Designing a nanobody against an archaeal PAS domain

A site that mixes oily side chains with charged and polar ones poses a double problem. A binder has to cover the nonpolar surface closely while giving nearby polar groups something to replace the water they lose. The target here, a PAS domain-containing protein from Candidatus Lokiarchaeota archaeon, presented such a site to a 121-residue nanobody. All structures were computed rather than measured, and every verdict on binding is a prediction drawn from a modeled interface.

Target sequence: MGKNNINIEFFRGIIESIPAEIVIIDNNHKILLANKFAREKYSNSSPQLREGNSIFACHKNEKSHQIIQNAYDEIKKGKDRVYIYNSDETGKPAYLIAVRDSERNILGYYEWFE

Starting nanobody: QVQLQESGGGLVQAGGSLRLSCTYSGQISSIYAMGWFRQAPGKERETVATINGGGTYTQYADAVKGRFTISRDNAKDTVYLEMNSLKPEDTAVYYCASIEGGPLRKPYKNWGQGTQVTVSS

Backbone model:
């Protein structure tokens, strides 16, 4: 019953409704989408959330760029989840999570907070 | 550079209430969250409460849940901590902090000077 009604709009709705920050990045390190929770979380500093923007386009020299690049390299080596740093809000770990197709090709990645 | 100024601290009897305020200014475009932290003598600074930019998500330390409320007024660039049912163990210097960063960026905090809260029996 629900299986026959699953389409792209339904998947968009799932991602949009998750009560956690989801920002999906492509293999060129550009933002593909940010869900509702993410857009609300960063509303005062949202310019970096626009689709098509590079996550590395910040003018500040950020150690985060190297941390993310290193984690993406581990994803390319086959890892599905790579620790990056702890959340300032909870103190708990954040991870880079690979997005793969059924043949395990990398489609992109996103950040996940425990 | 972000500048933070706490106010509203003082001496209050146990069971009483107090409202802390924190006004922030300067280069605030990278701030995505604000928080209250506290440090009692001889102890490490600990998180009390945090609030996101839109005011839609808050977190509280277990010790203050149900007694303290964090809120913000973005038109005044001010964050509040309403403290009710105060206990002597709430005695500490309370610090406001801004949390900067963004998606896929390691965040960092900027600290205010602190305001003393003393709860007497």
């Amino acid at each position: 019953m629900g299986k026959n009604n699953i389409n792209i709009e339904f998947f968009r709705g799932i991602i949009e409704s998750i009560p956690a920050e989801i920002v999906i990045i492509d293999n060129n390190h550009k933002i593909l989408l940010a869900n509702k929770f993410a857009r609300e979380k960063y509303s005062n500093s949202s310019p970096q959330l626009r689709e098509g923007n590079s996550i590395f386009a910040c003018h500040k020299n950020e150690k985060s760029h190297q941390i993310i690049q290193n984690a993406y390299d581990e994803i390319k080596k086959g890892k599905d989840r790579v620790y990056i740093y702890n959340s300032d809000e909870t103190g708990k770990p954040a991870y880079l999570i690979a997005v793969r197709d059924s043949e395990r090709n990398i489609l992109g990645y996103y950040e996940w907070f425990e | 550079q972000v500048q933070l100024q706490e106010s509203g601290g003082g001496l209050v009897q146990a069971g009483g209430s107090l409202r802390l305020s924190c006004t922030y200014s300067g280069q605030i475009s990278s701030i995505y969250a604000m928080g209250w932290f506290r440090q009692a003598p001889g102890k490490e600074r600990e998180t009390v409460a945090t609030i996101n930019g839109g005011g839609t998500y808050t977190q509280y330390a277990d010790a203050v849940k149900g007694r303290f409320t964090i809120s913000r007024d973005n038109a005044k660039d001010t964050v509040y901590l309403e403290m009710n049912s105060l206990k002597p163990e709430d005695t500490a210097v309370y610090y406001c902090a801004s949390i900067e960063g963004g998606p896929l960026r390691k965040p960092y905090k900027n600290w205010g000077q602190g305001t003393q809260v003393t709860v007497s029996s």

Numbering runs sequentially along each chain, without an antibody scheme. At the start, the binder's third binding loop, CDR3, set Pro103 against target Val23, Tyr42 and Leu49, and Leu104 among target Ile25, Ile55, Ile68, Tyr109 and Glu111. A script chose the edits, applying each set to the running best.

Trial 1 was G102F+R105A in CDR3. Gly102 had grazed target Tyr42 and Gln48, and the Arg105 backbone had hydrogen-bonded to target Tyr85. The pair left predicted affinity about the same and was dropped. Phe102 lay against target Cys58 and His59, while Ala105 kept the backbone bond, which apparently needed no long side chain.

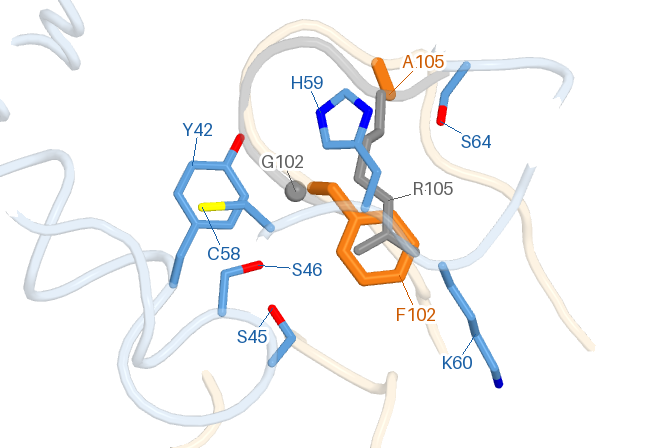
G102F+R105A near target Tyr42, Cys58 and His59, with old side chains gray, new ones orange and target residues blue. Dashes in these pictures mark polar contacts in a single prediction; only those that persist from model to model count as bonds in the text.

Trial 2 was Y32W in CDR1, where tyrosine had rested on target Lys41 and Tyr42. The computed verdict was roughly neutral, so tyrosine stayed. Tryptophan kept both contacts and reached target Glu89, suggesting that either aromatic ring could cover this patch.

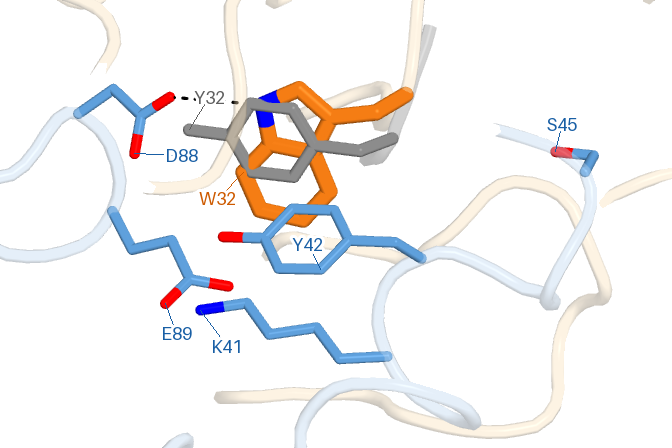
Y32W beside target Lys41, Tyr42 and Glu89.

Trial 3, T50R, replaced a CDR2 threonine that had only brushed target Glu89. The modeled interaction benefited, and this became the running best. Arg50 lay along target Asp88 and Glu89, forming a salt bridge with Asp88 and a hydrogen bond to its backbone. Its length and positive charge probably suited this acidic loop.

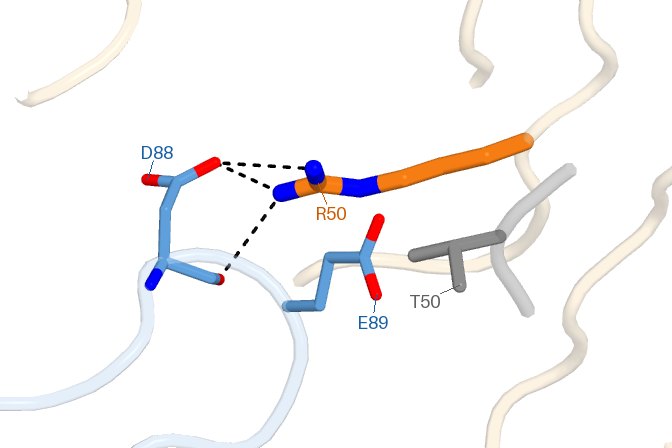
T50R beside target Asp88 and Glu89.

Trial 4 was K106E in CDR3. The lysine had leaned on target Tyr85, its backbone bonding to target Asn61 and Ser64. There was reason to expect much weaker binding, and the edit was discarded. No reliable bound arrangement emerged, so contacts could not explain the cost of reversing the charge in this design.

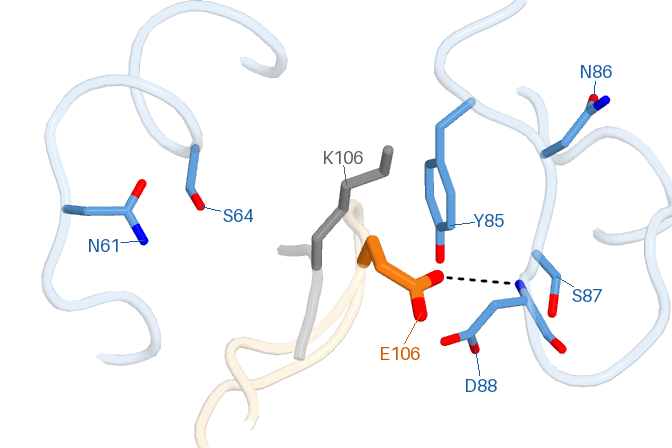
K106E with target Asn61, Ser64, Tyr85 and Asp88.

Trial 5 combined S30R+Y32V+P107A. In CDR1, Ser30 had grazed target Ser45 and Tyr32 had rested on target Tyr42, while Pro107 in CDR3 had met target Asp88. With these edits, predicted binding appeared greatly diminished, and none was kept. The binder could not be placed with confidence, and no single edit could be blamed.

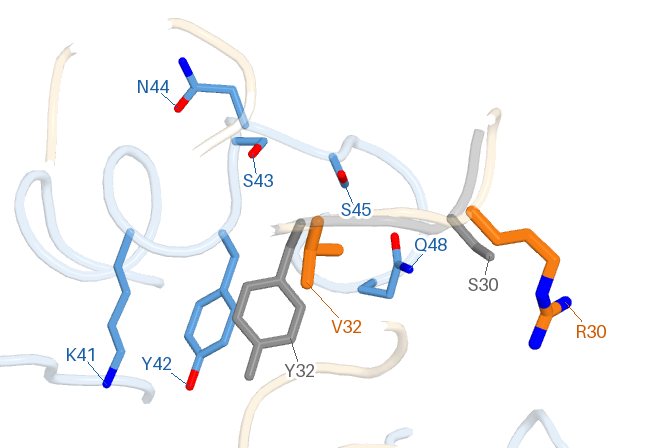
S30R+Y32V near target Lys41, Tyr42 and Ser45.

Trial 6 was S30N+G53W. Ser30 had lightly touched target Ser45, and Gly53 in CDR2 had lacked a steady partner. The variant was predicted to bind more strongly than the running best and replaced it. Trp53 settled against target Asn44, and Asn30 hydrogen-bonded to the target backbone at Asn44 and Ser46. The backbones of binder Ile28 and Ile31 also bonded to Asn44. A closer fit around this polar stretch probably helped, though neither edit was tested alone.

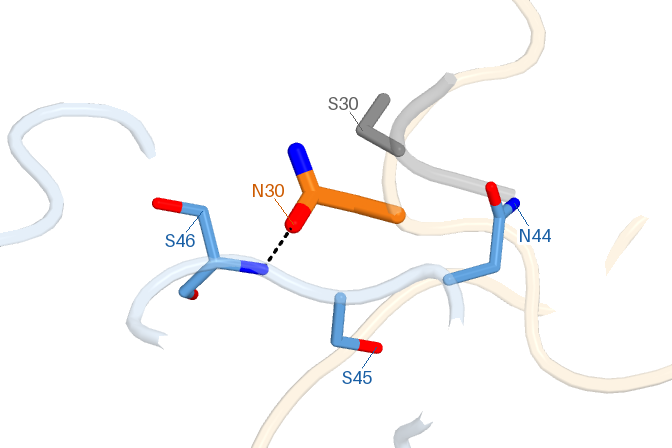
S30N beside target Asn44, Ser45 and Ser46.

Trial 7 was R105A alone. By now the arginine lay against target Cys58 and Ser64, with hydrogen bonds to target Ser46 and Tyr85. The edit increased predicted affinity and was carried forward. Ala105 touched target His59, and binder Pro103 gained contacts with target Ile55, Cys58 and His59, although binder Asn30 lost its new bonds. The smaller side chain may have let CDR3 settle closer. Trial 1 had shown no such gain, but it included G102F and started from a different design.

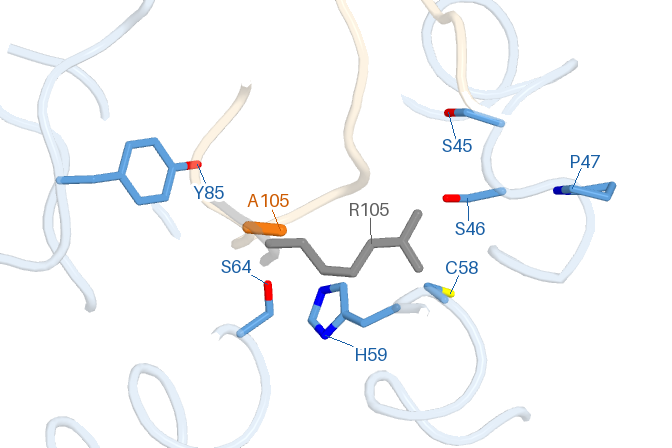
R105A among target Ser46, Cys58, His59, Ser64 and Tyr85.

Trial 8 was I99Q+L104F in CDR3. Ile99 had touched target Asp88, and Leu104 had occupied the largely hydrophobic pocket around target Val23, Ile25, Ile55, Ile68 and Leu96. The pair was computed to be strongly destabilizing for binding and was rejected. Gln99 hydrogen-bonded to Asp88, and Phe104 stayed in the pocket, reaching target Ile84 and Tyr110. Binder Tyr32 and Tyr57 lost contacts, however. The larger ring may have shifted the binder, but the polar glutamine could equally have been responsible.

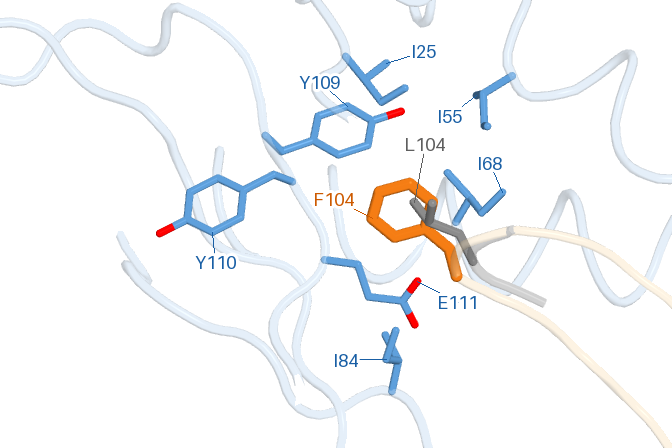
L104F among target Ile25, Ile55, Ile68, Ile84 and Tyr109.

Trial 9 was Y32N+Y57Q+P107N. Tyr32 had contacted target Lys41 and Tyr42 and hydrogen-bonded to target Asp88. Tyr57 in CDR2 had rested on target Phe37, and Pro107 on target Tyr85 and Asp88. The predicted interaction suffered, so the running best stood. Gln57 added hydrogen bonds to target Phe37 and Glu40, but Asn32 kept only Tyr42, and Asn107 hardly reached Asp88. The new bonds seemingly could not repay the lost packing.

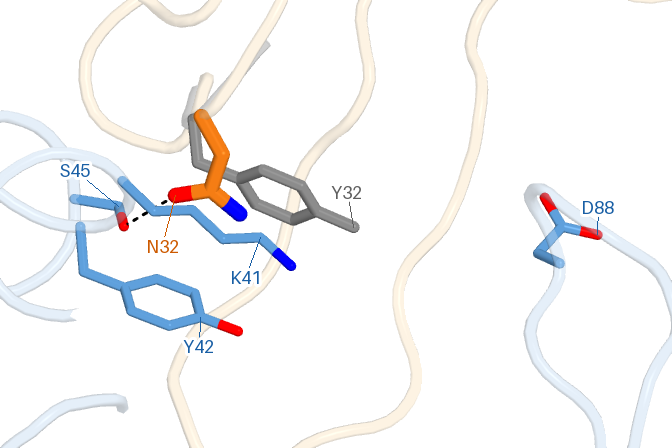
Y32N near target Lys41, Tyr42 and Asp88.

Trial 10, A33L, enlarged a CDR1 residue with no lasting target contact. Binding was expected to be much weaker, and alanine stayed. Leu33 merely grazed target Glu89, while binder Tyr32, Arg50 and Tyr57 all lost contacts. The added bulk may have displaced its neighbors.

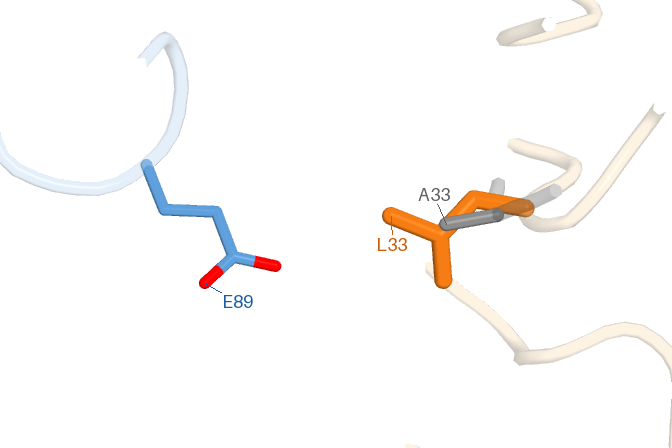
A33L beside target Glu89.

Trial 11 isolated Y32N, removing the ring that had touched target Lys41, Tyr42 and Asp88. Binding appeared diminished in the model, and the edit was set aside. Asn32 again reached only Tyr42, probably because it was too short to span the patch.

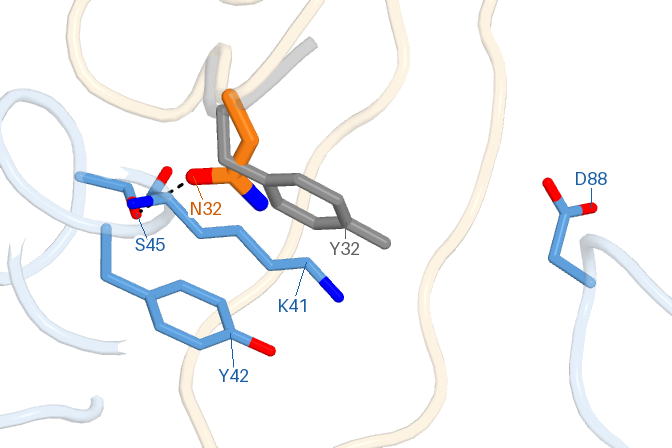
Y32N with target Lys41, Tyr42, Ser45 and Asp88.

Trial 12, Y32K, put a positive charge in place of that same ring between target Lys41 and Asp88. The variant was predicted to bind far more weakly than the running best and was dropped. Lys32 formed a salt bridge with Asp88 but sat near the positive Lys41. Repulsion and lost aromatic packing likely outweighed the attraction.

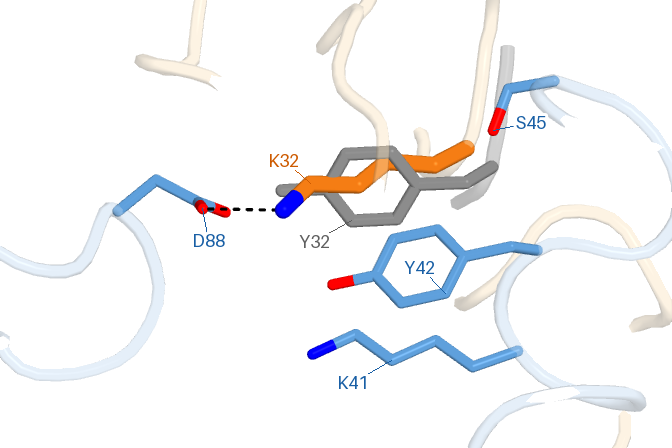
Y32K near target Lys41, Tyr42 and Asp88.

Trial 13 was I31N+R50T+T56S. The Ile31 backbone had bonded to target Asn44, Arg50 had engaged target Asp88 and Glu89, and Thr56 in CDR2 had skimmed target Glu40. Together the edits sharply decreased predicted affinity and were discarded. The model gave no dependable complex, leaving the cause unresolved.

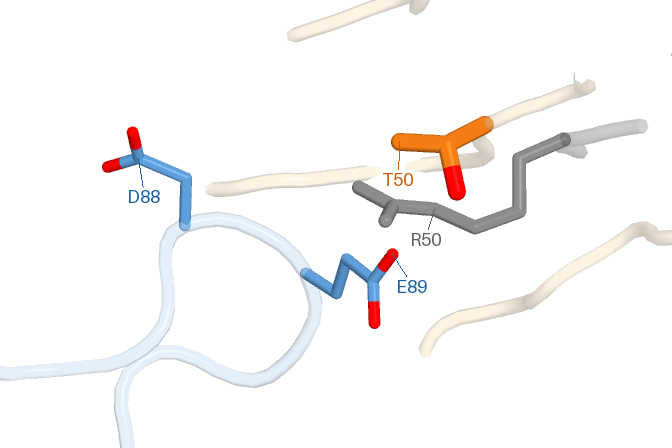
R50T beside target Asp88 and Glu89.

Trial 14 paired A33L+K106E. Ala33 had made no regular contact, and Lys106 had rested on target Tyr85. The computed verdict was strongly destabilizing for binding, and neither edit was kept. Glu106 still touched Tyr85 and Leu33 found no partner, while binder Tyr32 and Gly101 lost hydrogen bonds to target Asp88 and Ser45, respectively. Each edit had also fared badly alone, so both may have contributed.

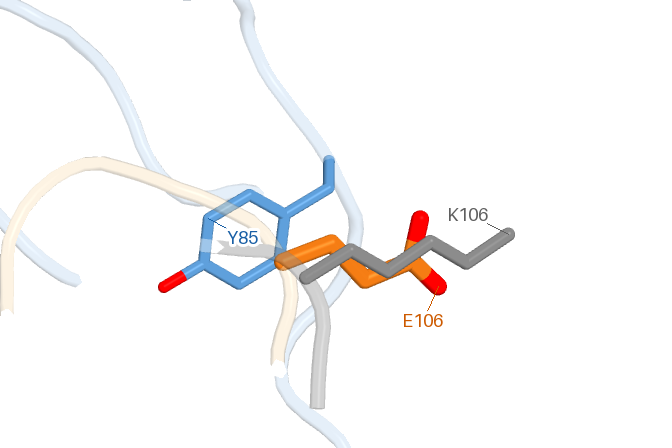
K106E beside target Tyr85.

Trial 15, Q59S, shortened a CDR2 side chain at the edge of target Glu89. The modeled interaction suffered greatly, so glutamine stayed. Ser59 made similarly faint contact, but binder Tyr32 and Arg50 lost bonds to target Asp88, and binder Tyr57 left target Phe37. Glutamine may have supported these neighbors, since its own contact did not explain so large an effect.

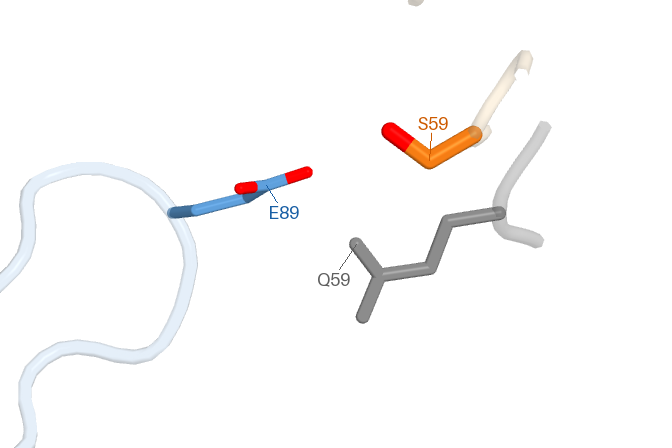
Q59S beside target Glu89.

Trial 16 was I28L, at a CDR1 position whose backbone had bonded to target Asn44. Binding was expected to be about as strong as before, and isoleucine remained. Leucine kept the bond, which presumably depended little on side-chain branching.

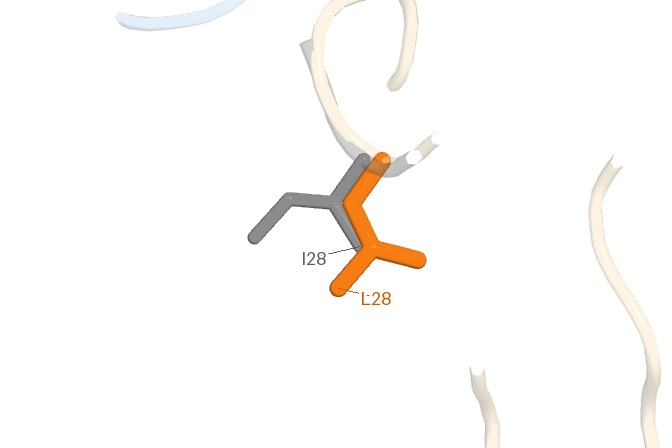
I28L, with no target residue near enough to be drawn.

Trial 17, Y57F, removed the hydroxyl from the ring that had rested on target Phe37. Predicted binding appeared diminished, and the edit was not retained. Phe57 had no consistent target contact. The hydroxyl may have helped orient the ring, although no hydrogen bond was seen to account for this.

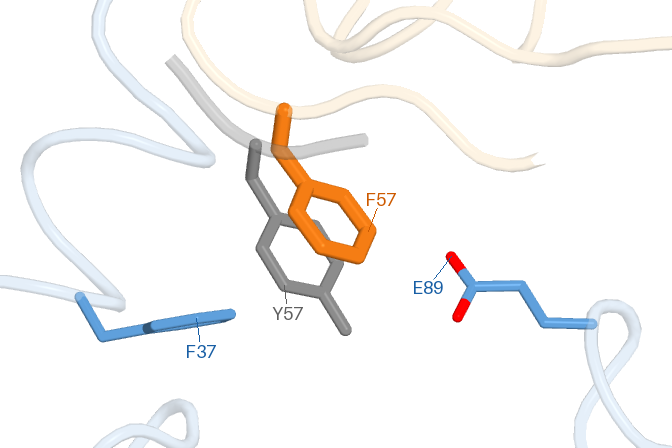
Y57F near target Phe37 and Glu89.

Trial 18 was R50T+K106E+Y108E. Arg50 had formed its salt bridge with target Asp88, Lys106 had touched target Tyr85, and Tyr108 in CDR3 had lacked a steady partner. The variant was predicted to bind more strongly than the running best and took its place. Glu108 hydrogen-bonded to target Asn61, Glu106 stayed on Tyr85, and Thr50 met target Glu89. Binder framework residue Thr47 gained a bond to the Asp88 backbone.

R50T and K106E had both appeared in much poorer variants, so their effects seem to have depended on context. The glutamates might have suited target Lys60 and Lys63, close in sequence to Asn61, but no salt bridge to either appeared, and no edit could be credited alone.

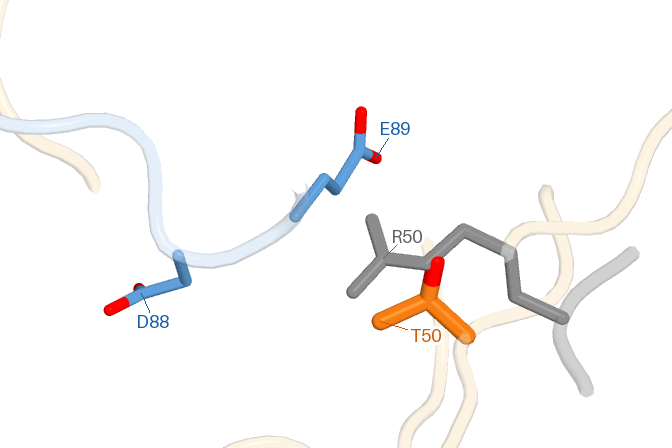
R50T with target Asp88 and Glu89.

Trial 19 was Y57L, again replacing the ring against target Phe37. The edit left predicted affinity about the same, and tyrosine stayed. Leu57 preserved that contact, and the binder's own Phe37 gained one with target Asp88. In this background, reaching the target's ring seemed to matter more than being aromatic.

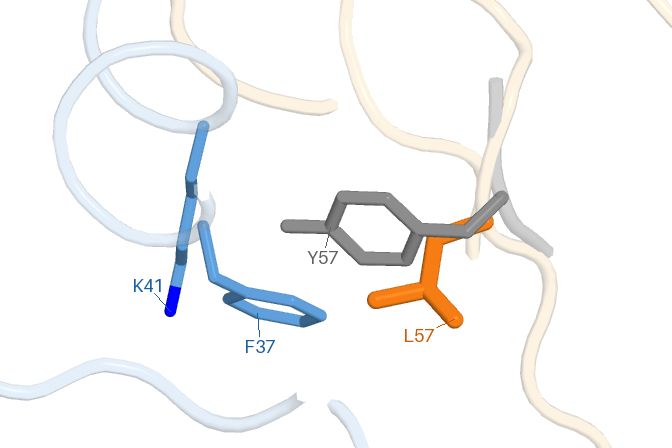
Y57L near target Phe37 and Lys41.

The overall best was the design from trial 18, with a confidently modeled interface and far better predicted binding than the start. It carried S30N+G53W+R105A+K106E+Y108E, with position 50 back at its original threonine.

Final nanobody: QVQLQESGGGLVQAGGSLRLSCTYSGQISNIYAMGWFRQAPGKERETVATINWGGTYTQYADAVKGRFTISRDNAKDTVYLEMNSLKPEDTAVYYCASIEGGPLAEPEKNWGQGTQVTVSS

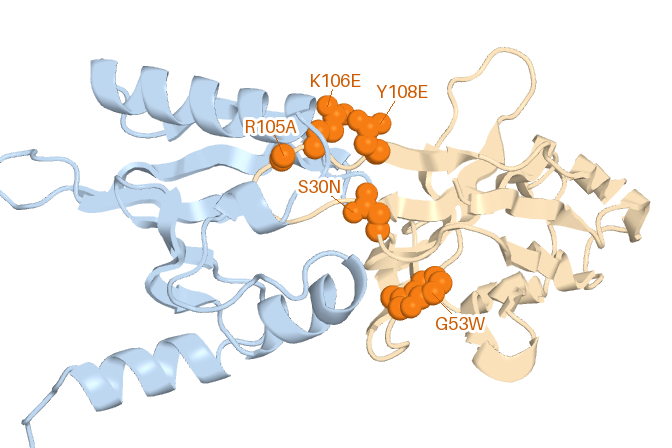
The whole final complex, with the target pale blue, the binder pale orange and side chains that differ from the start as orange spheres.

For this target, the predictions favored a compact hydrophobic center in CDR3. Binder Pro103 and Leu104 covered the surface around target Val23, Ile55, Ile68 and Leu96, with backbone bonds to target His59 and Glu111, and alanine suited binder position 105 better than arginine when tested alone. Around that center, they favored an aromatic residue at binder position 32 against target Lys41 and Tyr42, and tyrosine or leucine at 57 against target Phe37. Binder Trp53, introduced together with Asn30, joined the CDR1 backbone in holding target Asn44.

At the polar edge, the predictions favored particular combinations over any simple charge rule. Target Asp88 and Glu89 could be met by binder Arg50, or by binder Thr47, Thr50 and Lys109 when Glu106 lay on target Tyr85 and Glu108 reached target Asn61. They disfavored asparagine or lysine at binder position 32, leucine at 33, phenylalanine at 57, serine at 59, the I99Q+L104F pair, and K106E on its own.